# Side-chain replacements in a minibinder

The target is an integration host factor-like helix-two turn-helix domain-containing protein from Actinomycetota.

Target sequence: MPLPTMTPEQQAQALAKAQQARAARSALTKELKEGSLTLRQVLDKADSDDVVRKTKVLALVKALPGIGAVRAARALEAAGIPENRRVGGLGERQRASLLAELTD

Starting binder sequence: SADEKLLKLVKDLYKLQKKDSKEFVKQRKKDGEEKPSDDDAKEVLRIFKHTSDVWIKDMKGAFSKKAVKKAEKMFKKSQKENALILYNGQ

All structures and binding outcomes here are computer predictions, not measurements.

## D to K at position 31, H to E at position 50

Binder D31 forms a salt bridge with target R22, and binder H50 rests against target M6. Would these replacements change predicted binding?

Yes, it becomes far weaker, with no reliable bound structure. Lysine probably repels R22, though either replacement could be responsible. The starting design remains the parent sequence, on which candidates are built.

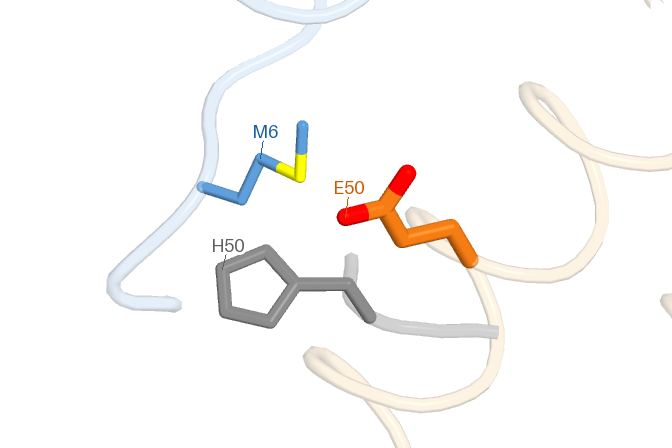
H to E at position 50 beside target M6, with the old side chain gray, the new one orange and target residues blue. The close-ups each come from a single predicted structure, whose polar contacts are dashed; the text goes by what most predictions agree on, which may be fewer bonds.

## E to K at position 43, V to A at position 54

Binder E43 grazes target A18, while binder V54 packs against target M6. Is this pair worth adopting?

No, predicted binding declines sharply and the binder's placement becomes uncertain. The reversed charge, reduced cover for M6, or both may be to blame.

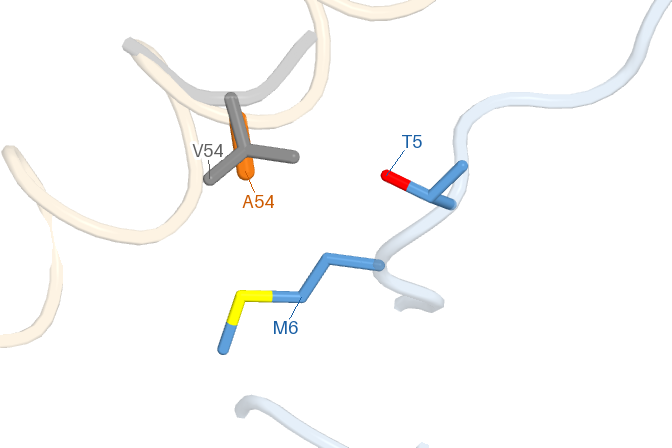
V to A at position 54, overlaid on the parent's pose, near target T5 and M6.

## E to R at position 43

This candidate changes only binder E43, with its marginal contact to target A18. Could arginine weaken the interaction?

Yes, it is predicted to weaken it greatly, leaving no dependable pose. So slight a contact cannot explain this; repulsion from nearby target R25 might.

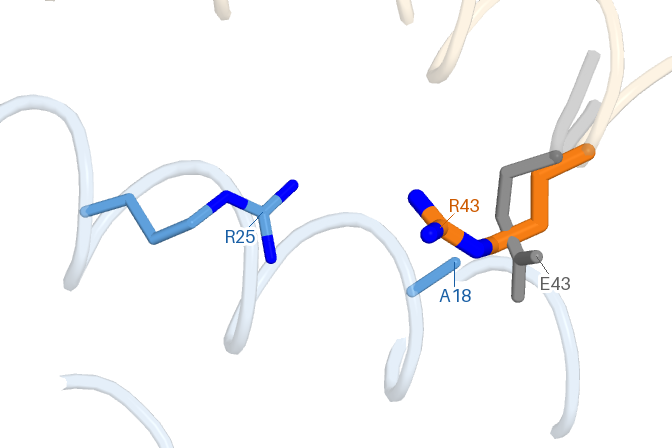
E to R at position 43, near target A18 and R25.

## F to Q at position 24, I to F at position 47

Binder F24 lies against target Q19, and binder I47 against target A14 and L15. Does this candidate at least match the parent sequence?

No, its predicted binding falls far short, without a convincing complex. Phenylalanine may be too bulky against the target helix, but glutamine could also contribute.

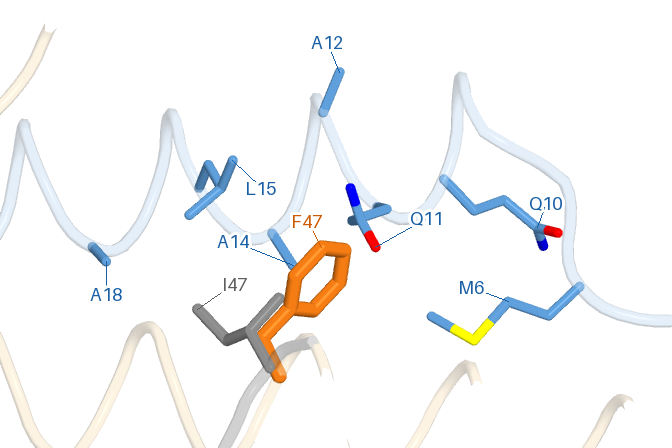
I to F at position 47, overlaid on the parent's pose, near target Q11, A14, L15 and A18.

## F to Y at position 63

F63, in a binder loop, contacts target M1 and P2. What should tyrosine do to target engagement?

Engagement is predicted to strengthen. Y63 still packs against M1 and now hydrogen-bonds to the P2 backbone, plausibly anchoring the target's tail through its added hydroxyl. Binder A2 and F24 gain contacts with target M1 and L15 respectively, while binder R28 loses its hydrogen bond to target Q19. This candidate becomes the parent sequence.

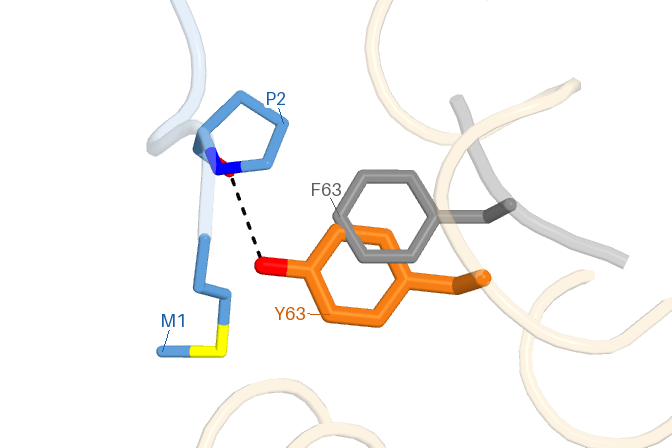
F to Y at position 63, beside target M1 and P2.

## F to L at position 24

F24, on the binder's first helix, now touches target L15 and Q19. Would leucine make the binder behave any differently?

Yes, it is predicted to bind more strongly. L24 keeps only the Q19 contact, but binder I47 and F48 gain packing against L15, as does binder Y63 against target P2. The smaller side chain may let its neighbors settle closer. Leucine is carried forward.

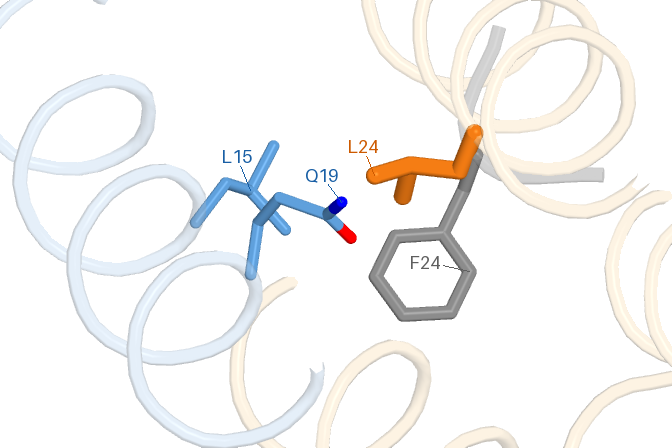
F to L at position 24, beside target L15 and Q19.

## D to E at position 58, M to L at position 59

Binder D58 packs against target P4 and T5 and hydrogen-bonds to T5's side chain and backbone. Binder M59 has no consistent contact. Are these replacements worth keeping?

No, predicted binding declines. E58 keeps the hydrogen bonds but leaves P4, and binder Y63 loses its packing against target P2. Binder L59 reaches P4, and binder L13 and L16 reach target P8, yet these gains apparently do not compensate. Glutamate may be too long here.

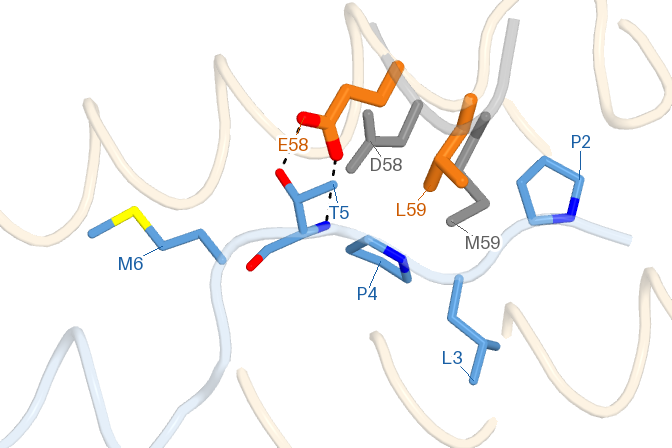
D to E at position 58 and M to L at position 59, along target P2 through M6.

## H to K at position 50, D to E at position 58

Binder H50 covers target M6, while binder D58 holds target P4 and T5. Could this pair weaken the interaction?

Yes, the predicted loss is large. K50 still touches M6 and E58 still bonds to T5, but E58 misses P4 and binder Y63 again stops packing against target P2. Lysine may add a penalty that the contacts do not reveal.

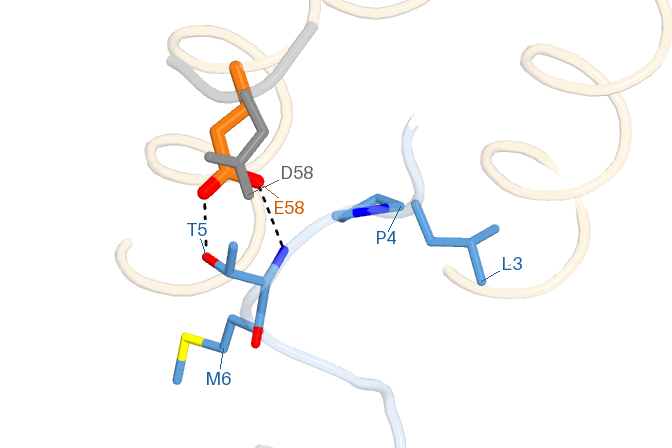
D to E at position 58, along target L3 through M6.

## E to Q at position 33, M to F at position 59

Binder loop residue E33 forms a salt bridge with target R22 and a hydrogen bond with target S26; binder M59 has no regular partner. Is this candidate as good as the parent sequence?

No, modelled binding is far poorer, and no trustworthy pose emerges. Lost charge pairing and added aromatic bulk are both plausible causes.

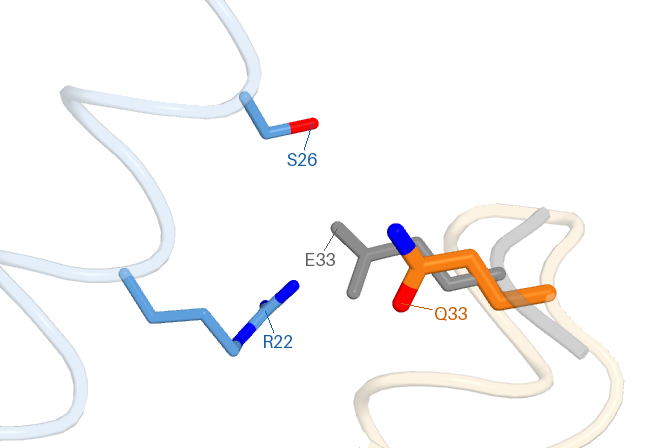
E to Q at position 33, overlaid on the parent's pose, near target R22 and S26.

## E to N at position 33, D to E at position 58

Binder E33 engages target R22 and S26, and binder D58 engages target P4 and T5. What follows from replacing both?

Weaker engagement is predicted. Short, neutral N33 makes no lasting contact. E58 retains T5 but not P4, and binder Y63's packing against target P2 disappears. Losses at both sites probably contribute.

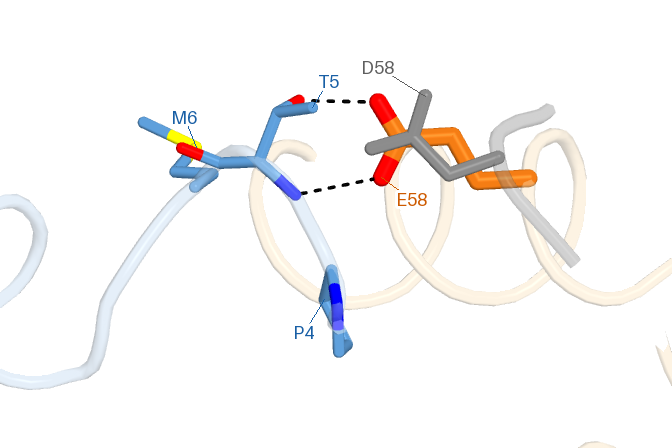
D to E at position 58, beside target P4, T5 and M6.

## D to L at position 58

D58, on the binder's second helix, hydrogen-bonds to target T5. Would similarly sized leucine alter binding?

Yes, predicted binding is far weaker, with no well-defined complex. Leucine's side chain cannot accept hydrogen bonds, which suggests that this site needs polarity as well as shape.

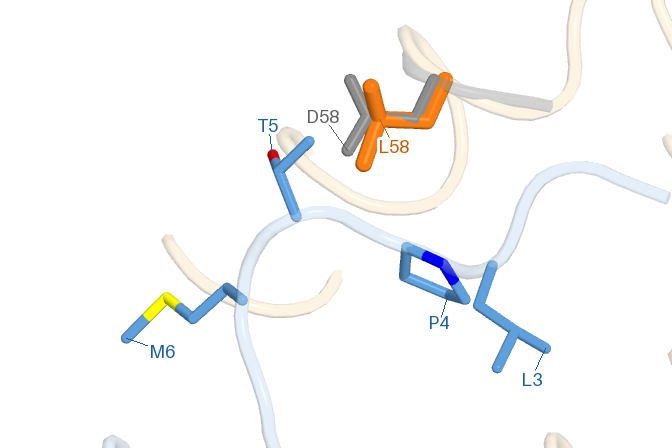
D to L at position 58, overlaid on the parent's pose, along target L3 through M6.

## T to R at position 51, D to H at position 58

Binder T51 nestles against target M6 and Q11, hydrogen-bonding to the latter, while binder D58 holds target P4 and T5. Does this pair merit adoption?

No, computed binding drops steeply. R51 preserves threonine's contacts, but H58 keeps only P4. The binder shifts, separating its A2 from target M1 and its V54 from target M6, and breaking its W55 hydrogen bond to the M6 backbone. The larger side chains may displace the target's tail.

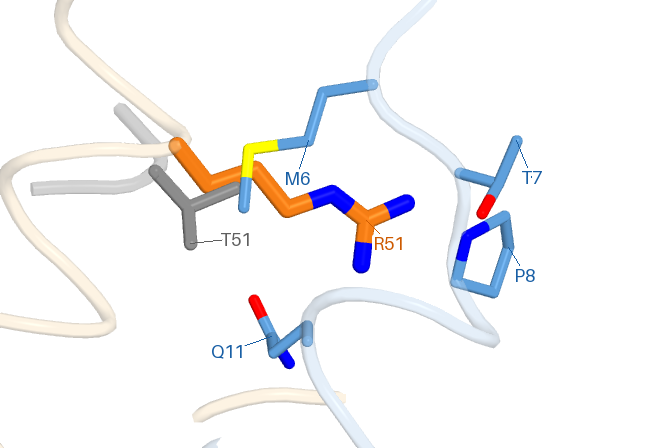
T to R at position 51, near target M6, T7, P8 and Q11.

## D to Y at position 40, T to R at position 51

Binder D40 touches target R22 and forms a salt bridge with target R25; binder T51 contacts target M6 and Q11. Might these replacements loosen the interaction?

Yes, severely, according to the prediction, which cannot place the binder reliably. Removing an acid and adding a base probably suits this arginine-bearing surface poorly, and both add bulk.

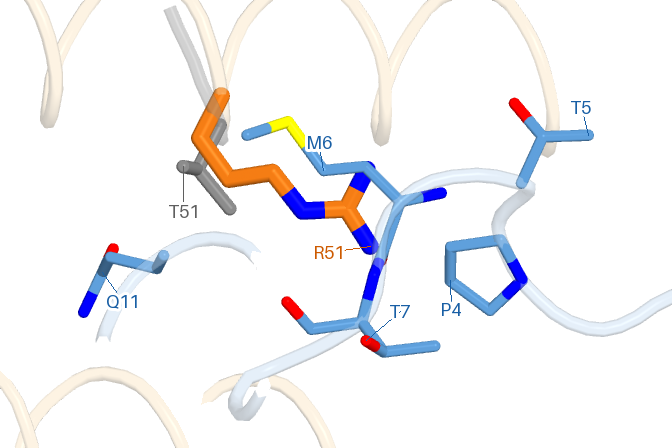
T to R at position 51, overlaid on the parent's pose, near target P4 through T7 and Q11.

## E to K at position 43

Binder E43 still only brushes target A18. Does a candidate with lysine here measure up to the parent sequence?

No, its expected binding is far lower and its pose unresolved. Lysine and arginine each do harm alone, supporting the inference that positive charge is unwelcome near target R25.

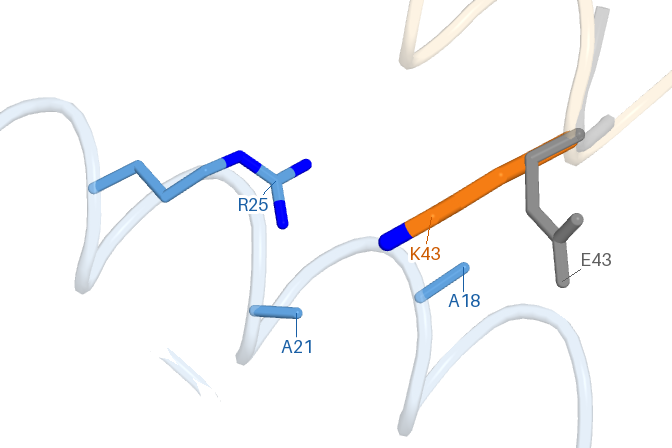
E to K at position 43, overlaid on the parent's pose, near target A18, A21 and R25.

## I to K at position 47

Binder I47 sits against target A14 and L15. How should lysine affect engagement?

Much weaker engagement is predicted, with no credible bound arrangement. Burying a charge against these nonpolar residues is probably costly.

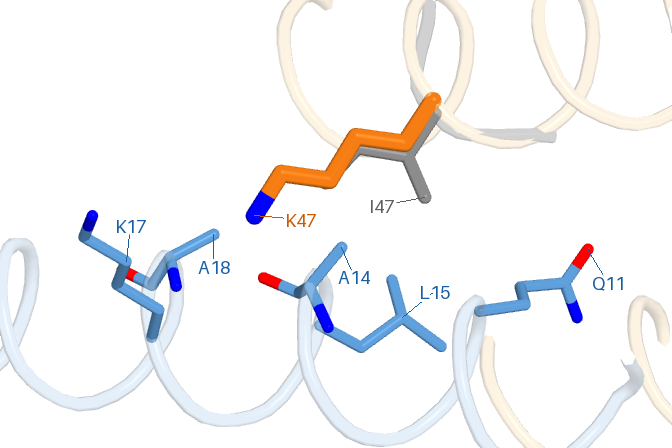
I to K at position 47, overlaid on the parent's pose, near target A14, L15 and K17.

## F to V at position 48

Binder F48 leans on target Q11 and L15. Would valine make any difference?

Yes, modelled binding is far weaker. V48 keeps neither contact, and binder Y63 no longer packs against target P2. Valine is hydrophobic but seemingly too short to reach the target helix.

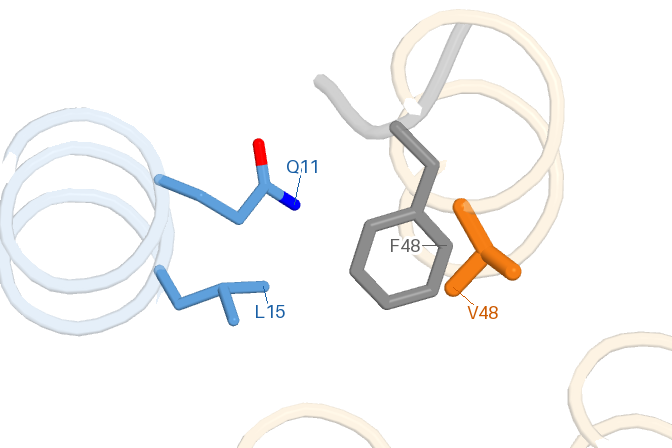
F to V at position 48, near target Q11 and L15.

## L to N at position 16

Binder L16 only skims target P8 and Q11. Is asparagine worth keeping?

No, predicted binding declines, and N16 has no persistent target contact. Leucine may shelter the interface edge or stabilize the binder's first helix better than asparagine does.

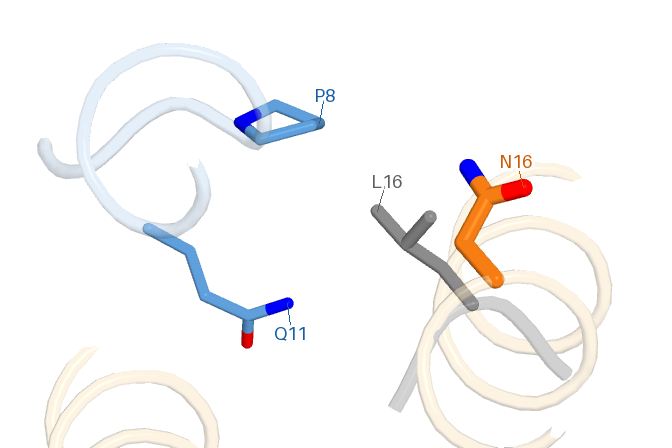
L to N at position 16, near target P8 and Q11.

## L to I at position 6, R to S at position 28

In the parent sequence, neither L6 nor R28 contacts the target consistently. Could replacing them weaken the interaction?

That is unlikely; it is predicted to strengthen. Binder I6 now packs against target P4, and binder S28 lightly touches target R22. The new packing, less positive charge near R22, or both may help. Both replacements are kept.

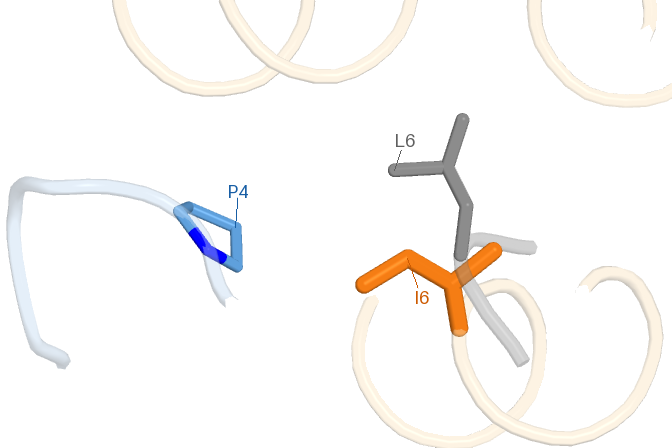
L to I at position 6, beside target P4.

## What this target wants from a binder

The best design combines F to Y at position 63, F to L at position 24, L to I at position 6 and R to S at position 28. Its predicted binding is far better than the starting design's, and its interface is modelled with confidence.

Final binder sequence: SADEKILKLVKDLYKLQKKDSKELVKQSKKDGEEKPSDDDAKEVLRIFKHTSDVWIKDMKGAYSKKAVKKAEKMFKKSQKENALILYNGQ

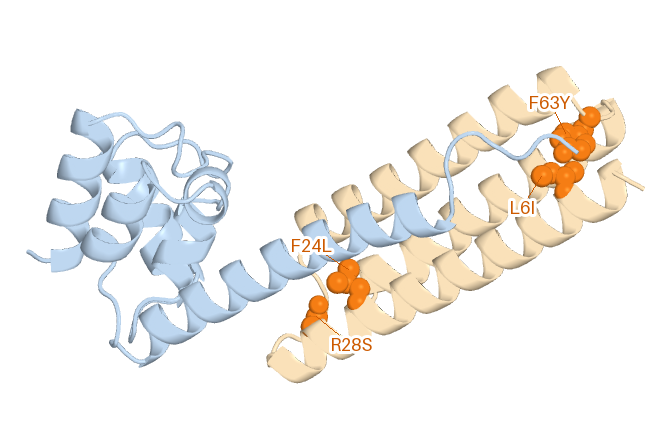
The final complex, with the target pale blue, the binder pale orange and side chains that differ from the start as orange spheres.

Along the target's N-terminal tail, the predictions favor close packing with well-placed hydrogen bonds: binder Y63 to the target P2 backbone, binder D58 to target T5, and binder W55 to the target M6 backbone. Binder H50, T51 and V54 surround M6, though none is tested alone.

Against target A14 and L15, they favor hydrophobic side chains of suitable size, with isoleucine at binder position 47, phenylalanine at 48 and the smaller leucine nearby at 24. Toward the target's basic R22, R25, K30, K56 and R86, they favor an acidic binder surface of D31, E33, D39, D40 and E43.

The predictions argue against positive charge at binder position 43 or 47, a small side chain at 48, a nonpolar one at 58 and asparagine at 16. Even glutamate at 58 appears only in candidates with weaker predicted binding, although always alongside another replacement.